# Nanobody side-chain changes against a DUF4783 domain-containing protein

The target is a DUF4783 domain-containing protein from an unclassified member of the Bacteroidota.

Target sequence: MGFTQTQTIPPVIINALKVGNAAELAKNFNTEVELVILETEEVYSKAQSEIILKDFFAKNKPNDFKILHQGGKEDSKYGIGNLSTSNNVFRVYFLLKMKNEKLLIHQLRIEDNDE

Starting nanobody, numbered sequentially along the chain: EVQLQASGGGLVQAGGSLRLSCAASGRISRTYGMAWFRQAPGKEREFVTAIRLLDGSTSYTDSVKGRFTISRDNAKNTVYLEMNSLKPEDTAVYYCATSPLFLSDIGDDPNLYDYWGQGTQVTVSS

Computed backbone of the complex, before any changes:
Amino acid sequence: MGFTQTQTIPPVIINALKVGNAAELAKNFNTEVELVILETEEVYSKAQSEIILKDFFAKNKPNDFKILHQGGKEDSKYGIGNLSTSNNVFRVYFLLKMKNEKLLIHQLRIEDNDE
Amino acid sequence: EVQLQASGGGLVQAGGSLRLSCAASGRISRTYGMAWFRQAPGKEREFVTAIRLLDGSTSYTDSVKGRFTISRDNAKNTVYLEMNSLKPEDTAVYYCATSPLFLSDIGDDPNLYDYWGQGTQVTVSS
């Protein structure tokens, strides 16, 4: 019997964002991810997305991530939060979809919190 | 920052038609979803319909299927709501909203949407 309860946003995703661990975050990616980092938007493979995120986190080292909103349905979850770094606070949006009984990241968006 | 301007509301008799517009300005991308919500007096805001700007995929609440059609004009960053066979229960302030996130099965959660227009009144008389 697995350690399974009503599906929520997996804590591993929240912690990976909080500490800027691109490799750990990428373990939760779908095979392809719609990735929007600031003004760059494209569909990338899991491996490409990890590389892009590693670069982003190296340039913007996170020290905290706080969920502002979350919701969705059994097979589809979303999260919206603020990623605090030494320089800036970024708005992070992510969509999770159920695939083979696991919630995987299908879209991840990081935008300037200038609005 | 995204600014949304909804227009096209008015007074119409039951069975009539209206076309609402929602024009977006500011920083918006093709991956955004745009949605219409409505709020009748004394009721909570409810989801009506949404469209993804990139591919035009849509979702509708059951009570408007077959009567309402959402469409987009990406050249103008505008979405439209064609409302046909209007009923008195369609009376509400109609709000457009947008979000950087869109999947059709979660588009009915108002907390998904970061940016909201002012709304336009639709009144359907019996």

Every structure and binding effect described here was computed; none was measured in a laboratory.

## p.Ser29Ala

This change in CDR1 of the starting nanobody, the first parent sequence, made no clear difference to the predicted ranking. Ser29 had hydrogen-bonded to the target's Glu41, a strand residue. Alanine cannot form that side-chain bond and kept only slight contact with target Glu41 and Arg109. The lost bond probably contributed little. The parent sequence was retained.

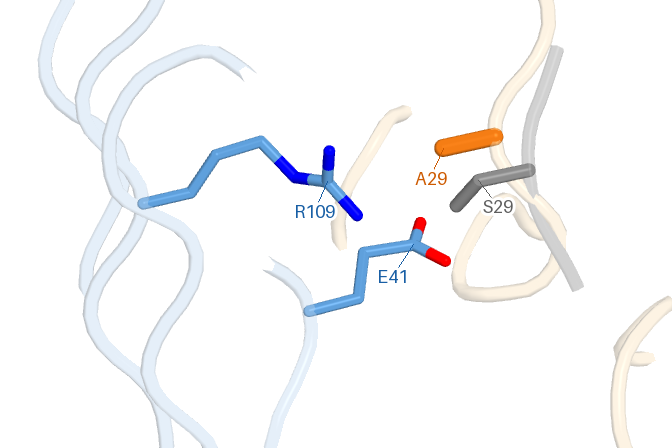
Binder p.Ser29Ala beside target Glu41 and Arg109, with the old side chain gray, the new one orange and the target residues blue. Here and below, any dashes link polar atoms that lie close in one sampled model; only those that persist from model to model count as bonds in the text.

## p.Pro100Asn

With this CDR3 change, the candidate ranked far lower than the parent sequence. Pro100 had packed against target Tyr93 and Arg109, while its backbone hydrogen-bonded to Arg109. The asparagine variant had no reliably modelled interface, so its new contacts are unknown. One plausible reason is that a polar amide suits the aromatic face of Tyr93 less well than proline does. The change was dropped.

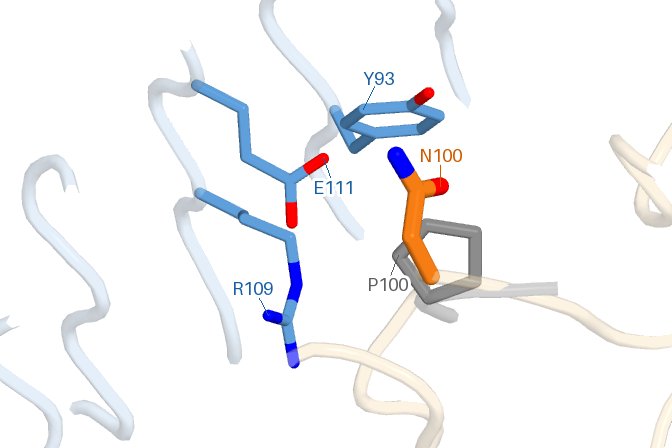
Binder p.Pro100Asn laid onto the earlier design's pose, with target Tyr93, Arg109 and Glu111.

## p.Ser29Tyr

Position 29 was changed again, this time to a large aromatic residue, and the candidate ranked level with the parent sequence. The serine's hydrogen bond to target Glu41 gave way to light, scattered contact with Val36, Leu38, Glu39, Glu41, Arg109 and Glu111. As neither alanine nor tyrosine shifted the prediction, this position appears tolerant of side-chain size. The parent sequence stayed in place.

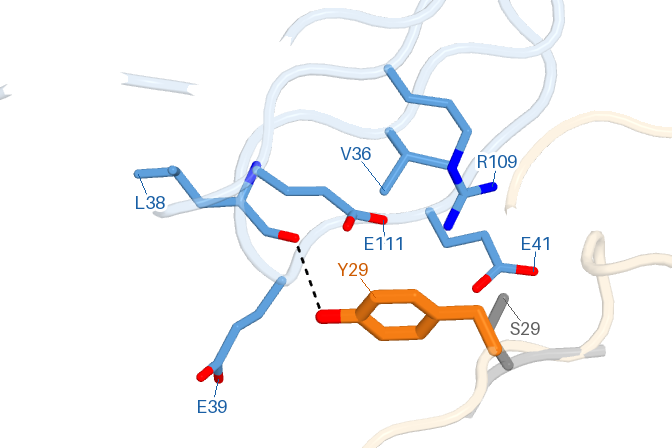
Binder p.Ser29Tyr with target Val36, Leu38, Glu39, Glu41, Arg109 and Glu111.

## p.Thr31Ser

This small CDR1 change was predicted to be neutral. Thr31 had packed against target Glu41 and hydrogen-bonded to Arg109; Ser31 hydrogen-bonded to both. Both side chains carry a hydroxyl, which may be why the swap cost nothing. The candidate was not carried forward.

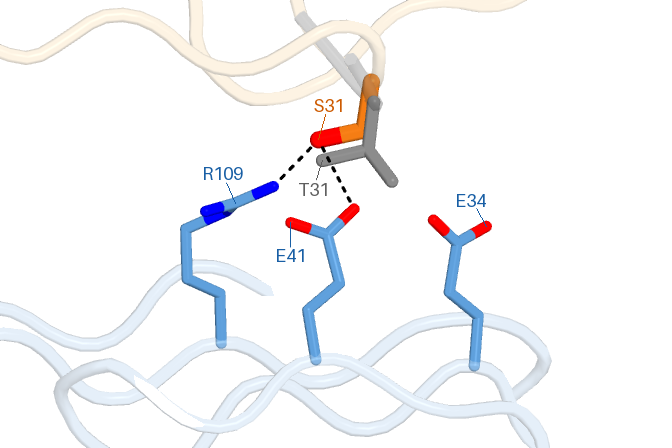
Binder p.Thr31Ser with target Glu34, Glu41 and Arg109.

## p.Arg30Gln/p.Leu101Lys/p.Leu112Arg

Together, these changes in CDR1 and CDR3 were predicted to destabilize the complex severely. In the parent sequence, Arg30 had no steady target contact, whereas Leu101 packed on target Tyr93, Phe94 and Gln107, and Leu112 packed on Tyr78. The model gave no trustworthy interface for the variant. Placing positive charges where two leucines had met largely aromatic surface is a likely problem, but the changes were not separated, so none can be blamed alone. The parent sequence was kept.

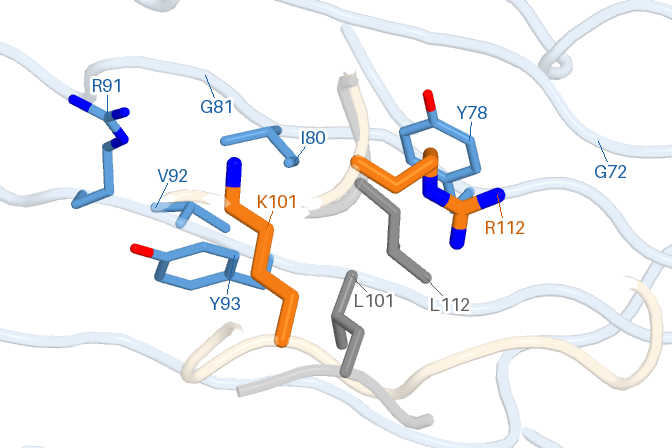
Binder p.Leu101Lys and p.Leu112Arg laid onto the earlier design's pose, with target Gly72, Tyr78, Ile80, Gly81, Arg91, Val92 and Tyr93.

## p.Asp109Thr

The candidate underperformed the parent sequence in silico. Asp109, in CDR3, had both hydrogen-bonded to and packed against target Tyr78, a strand residue. No dependable pose was available for the threonine variant, so its contacts cannot be compared. Threonine is uncharged and may not replace aspartate's interaction with the tyrosine. Asp109 was retained.

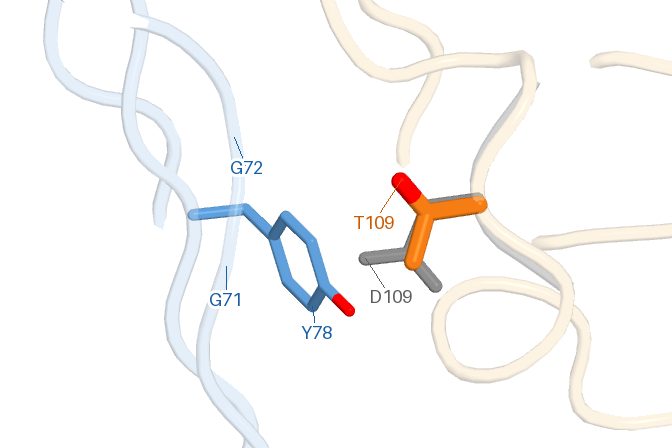
Binder p.Asp109Thr laid onto the earlier design's pose, with target Gly71, Gly72 and Tyr78.

## p.Leu103Asp

This CDR3 change brought a large predicted gain and became the new parent sequence. Leu103 had packed on target Leu95 and Lys97, neighbors on a strand. Asp103 still packed on Leu95 but formed a salt bridge with Lys97, and the binder's Asp105 gained one to the same lysine. Tyr32 lost its hydrogen bond to target Glu111, evidently a tolerable cost. Matching the lysine with negative charge is the likely benefit.

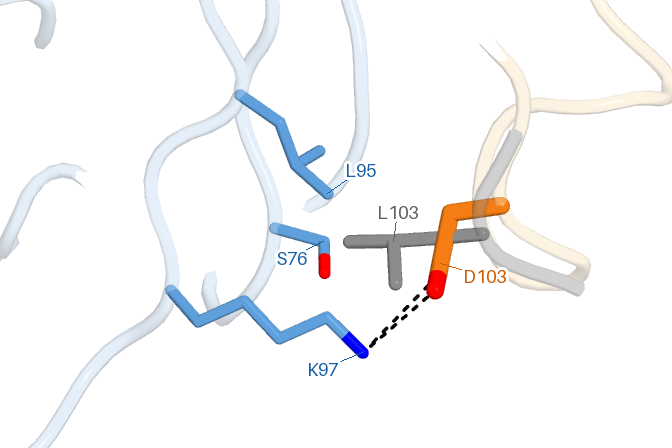
Binder p.Leu103Asp with target Ser76, Leu95 and Lys97.

## p.Thr31Ser/p.Ile106Val/p.Asp114Glu

Carrying Asp103, this combined candidate ranked higher than its parent sequence and replaced it. Ser31 kept the hydrogen bond to target Arg109. Val106 still packed on Ser76 and Tyr78 and added Leu95. Glu114 preserved aspartate's salt bridge with Arg91 and its contacts with Tyr93. All three changes conserved the side chain's character, which may explain why the contacts survived. The gain cannot be assigned to any one of them.

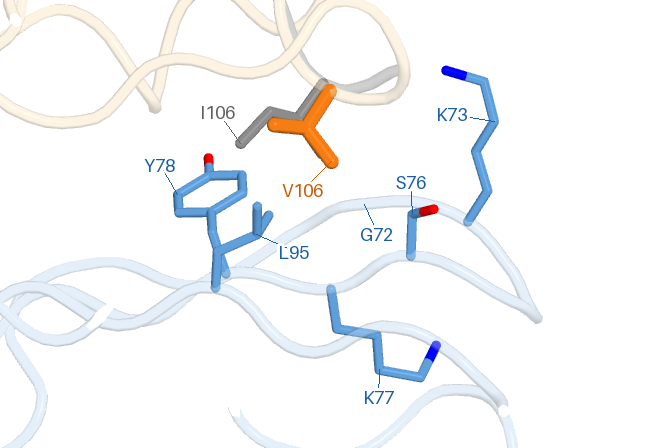
Binder p.Ile106Val with target Gly72, Lys73, Ser76, Lys77, Tyr78 and Leu95.

## p.Asp109Phe

Replacing the CDR3 aspartate with phenylalanine left the predicted ranking essentially unchanged. Asp109's hydrogen bond to target Tyr78 disappeared, but Phe109 packed on Tyr78, Gly72 and Lys73. Elsewhere, binder Asn111 gained packing on His69 and Leu101 lost packing on Tyr78. Aromatic contact may have offset the missing polar bond. The parent sequence kept Asp109.

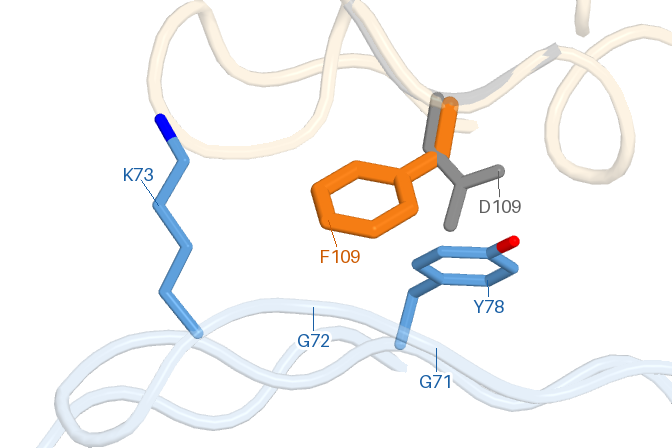
Binder p.Asp109Phe with target Gly71, Gly72, Lys73 and Tyr78.

## p.Asp109Gly

Glycine at the same position was predicted to weaken binding. The hydrogen bond and packing between Asp109 and target Tyr78 were both lost, and Gly109 made no steady target contact of its own. With no side chain, glycine probably could not fill the role that aspartate and phenylalanine each managed in a different way. The change was not kept.

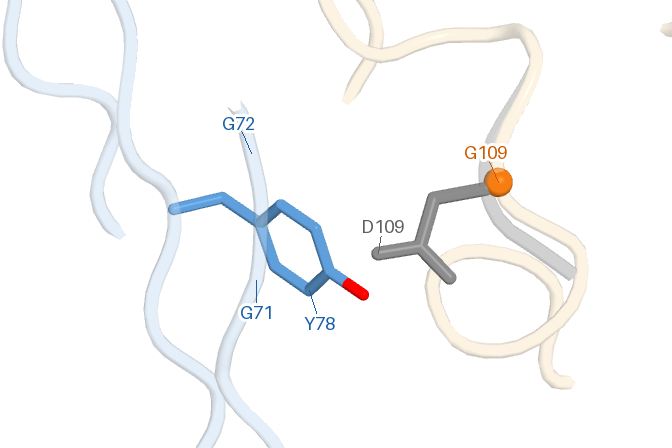
Binder p.Asp109Gly with target Gly71, Gly72 and Tyr78.

## p.Asn111Phe

This CDR3 candidate matched the parent sequence in the predictions. Asn111 sat only loosely against target His69, Tyr78 and Ile80, and Phe111 did the same. The larger aromatic ring found no firmer hold, which fits the flat result. Asn111 remained in the parent sequence.

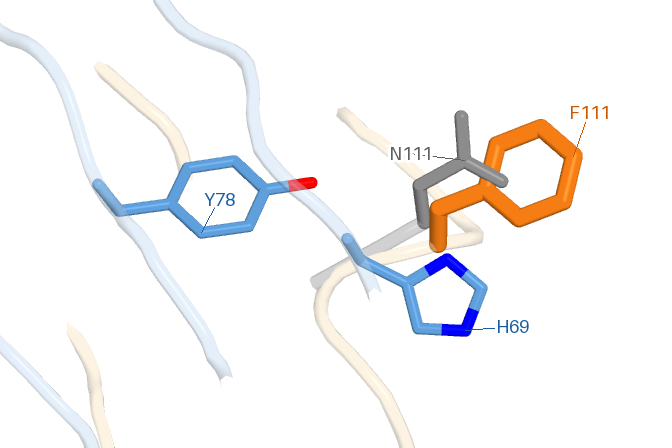
Binder p.Asn111Phe with target His69 and Tyr78.

## p.Gly107Val

The candidate was predicted to bind more tightly than the parent sequence, and Val107 was carried forward. Neither glycine nor valine at this CDR3 position touched the target steadily. Elsewhere, binder Tyr32 hydrogen-bonded to target Glu111 and Asp103 packed on Lys97 in addition to its salt bridge. Valine generally leaves a backbone less flexible than glycine does, so a steadier loop is possible, but the contacts do not establish this.

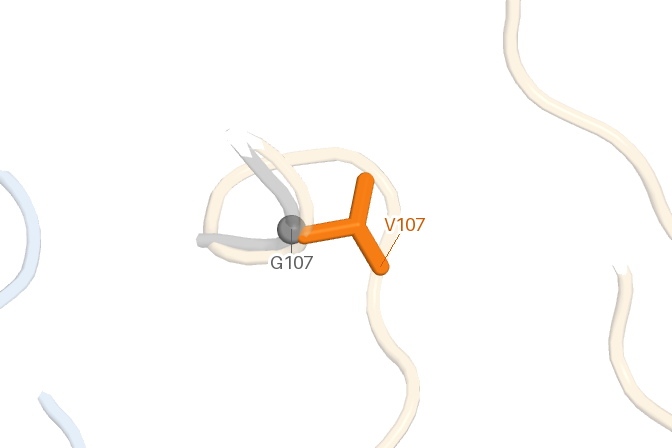
Binder p.Gly107Val, with no target residue close enough to be drawn.

## p.Ser57Ile

This CDR2 change had no appreciable predicted effect. Neither serine nor isoleucine made steady contact with the target. A new salt bridge between binder Arg27 and the target's Asp114 appeared elsewhere, without improving the ranking. A position this far from the target would be expected to have little direct influence. The parent sequence was unchanged.

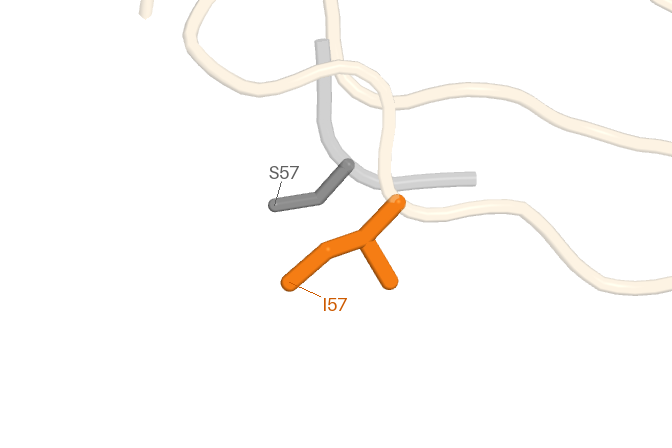
Binder p.Ser57Ile, with no target residue close enough to be drawn.

## p.Val106Arg

Arginine at this CDR3 position caused a large predicted loss. Val106 had packed on target Ser76, Tyr78 and Leu95; Arg106 packed on Gly72 and Ser76 instead. Binder Asp105 also lost its hydrogen bond and packing with Ser76, and Asp103 lost its packing on Lys97. A long, charged side chain probably fits poorly where a compact hydrophobic one had sat. Val106 was retained.

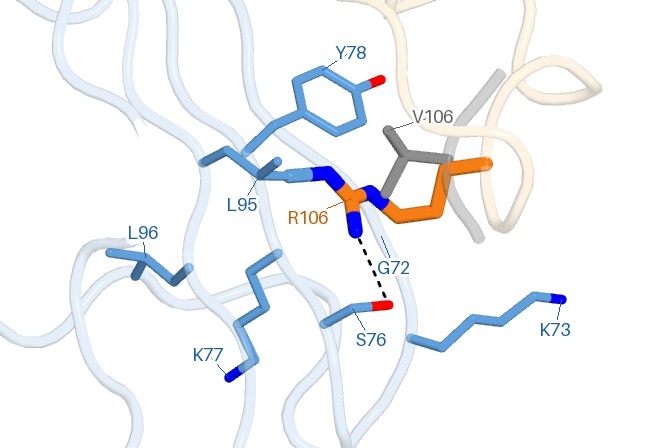
Binder p.Val106Arg with target Gly72, Lys73, Ser76, Lys77, Tyr78, Leu95 and Leu96.

## p.Pro110Leu

In this part of CDR3, leucine performed on a par with proline in silico. Neither residue had a steady target contact. Binder Arg27 gained a salt bridge with target Glu39, but the ranking did not move. The side chain at position 110 seems to matter little to the modelled interface. Pro110 stayed.

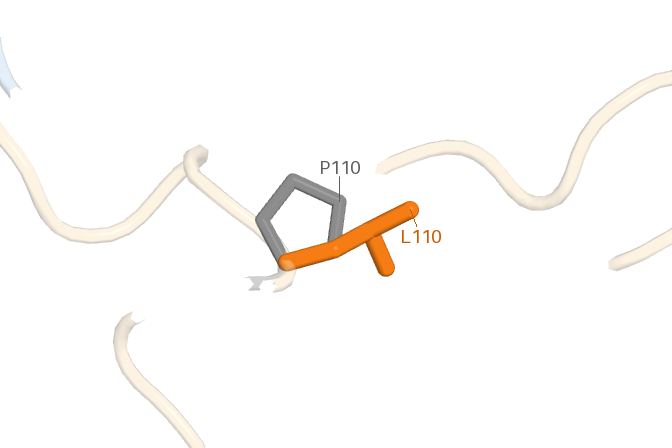
Binder p.Pro110Leu, with no target residue close enough to be drawn.

## p.Leu101Phe

The candidate ranked far below the parent sequence, despite broader contact at the changed residue. Leu101 had packed on target Tyr93 and Phe94; Phe101 reached those residues plus Tyr78, Leu95 and Gln107. However, the backbone hydrogen bond from binder Phe102 to Gln107 was lost, as was Asp103's packing on Lys97. The bulkier ring may have disturbed its neighbors. Leu101 was kept.

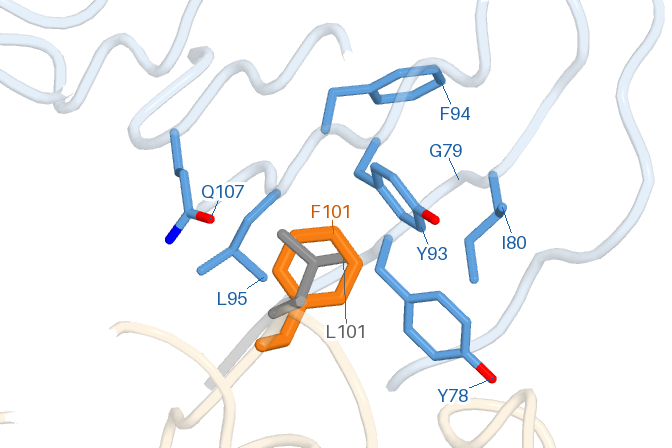
Binder p.Leu101Phe with target Tyr78, Gly79, Ile80, Tyr93, Phe94, Leu95 and Gln107.

## p.Gly33Thr/p.Arg52Pro/p.Pro100Ala

This combination across all three CDRs was predicted to bind much more weakly. Position 33 had no steady target contact before or after. Pro52 lost arginine's salt bridge with target Glu34, while Ala100 kept packing on Tyr93 but not Arg109. Binder Asp108 also lost its salt bridge with Lys73. Losing charge pairs and proline's bulk could each have hurt, but the changes were not tested apart. The parent sequence stood.

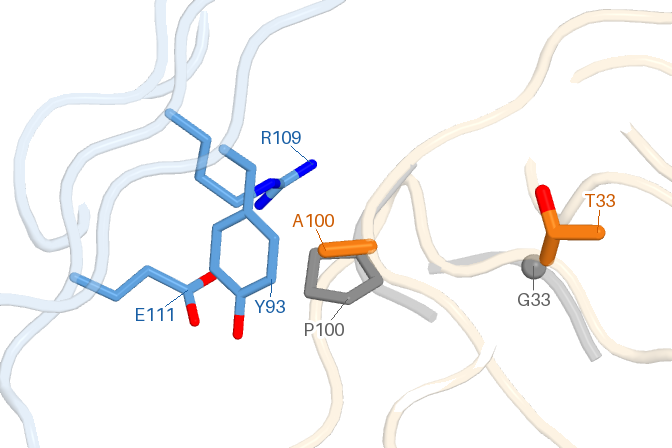
Binder p.Pro100Ala and p.Gly33Thr with target Tyr93, Arg109 and Glu111.

## p.Asp103Asn

Asparagine in place of the CDR3 aspartate gave a predicted loss. Asn103 still packed on target Leu95, but the salt bridge and packing with Lys97 were gone. Binder Tyr32 also lost packing on Arg109, and Phe102 lost its backbone hydrogen bond to Gln107. Asparagine is close to aspartate in size but neutral, so the missing charge is the likeliest cause. Asp103 remained.

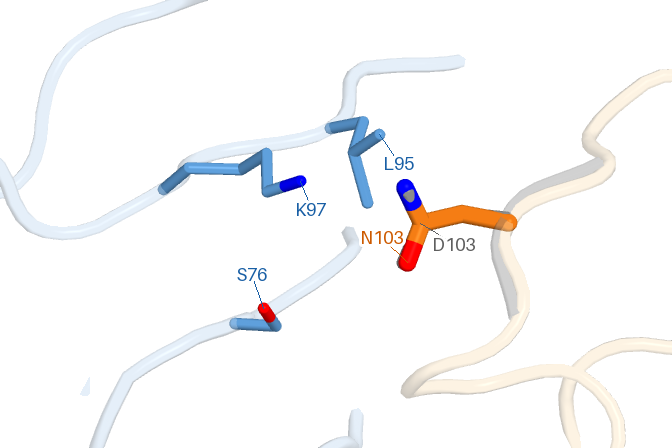
Binder p.Asp103Asn with target Ser76, Leu95 and Lys97.

## The best design

The best design overall was the parent sequence that first carried Val107. It differs from the starting nanobody by p.Thr31Ser/p.Leu103Asp/p.Ile106Val/p.Gly107Val/p.Asp114Glu and is predicted to bind far more tightly.

Final nanobody sequence: EVQLQASGGGLVQAGGSLRLSCAASGRISRSYGMAWFRQAPGKEREFVTAIRLLDGSTSYTDSVKGRFTISRDNAKNTVYLEMNSLKPEDTAVYYCATSPLFDSDVVDDPNLYEYWGQGTQVTVSS

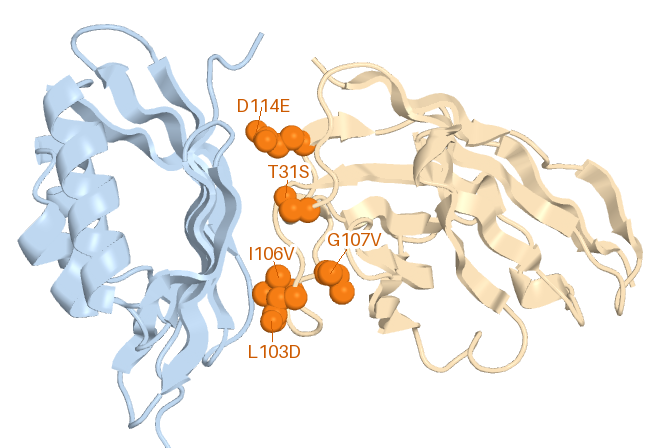
The whole final complex, with the target pale blue, the binder pale orange and the side chains that differ from the start shown as orange spheres.

## What this target wants from a binder

The predictions favor a CDR3 that combines negative charge with compact hydrophobic packing. Position 103 is the clearest case: aspartate, facing target Lys97, outranked both leucine and asparagine. Asp105 and Asp108 also pair with target lysines in the final model, though neither was changed directly.

Leucine suits position 101 beside Tyr93 and Phe94; phenylalanine was much worse, and lysine failed within a combination. At position 106, valine is a sound choice and arginine one to avoid, although valine's advantage over isoleucine was never isolated. Proline is favored at position 100 over asparagine, with alanine tested only in company. Position 109 needs a side chain that engages Tyr78: aspartate and phenylalanine ranked alike, while threonine and glycine ranked lower.

Keeping Arg52 opposite Glu34, Leu112 on Tyr78 and an acidic residue at 114 near Arg91 is sensible, but the evidence comes from combined changes or modelled contacts alone. Valine at 107 helped without touching the target. Positions 29, 57, 110 and 111 tolerated the changes tried, so they offer room for variation but little sign of predicted gain.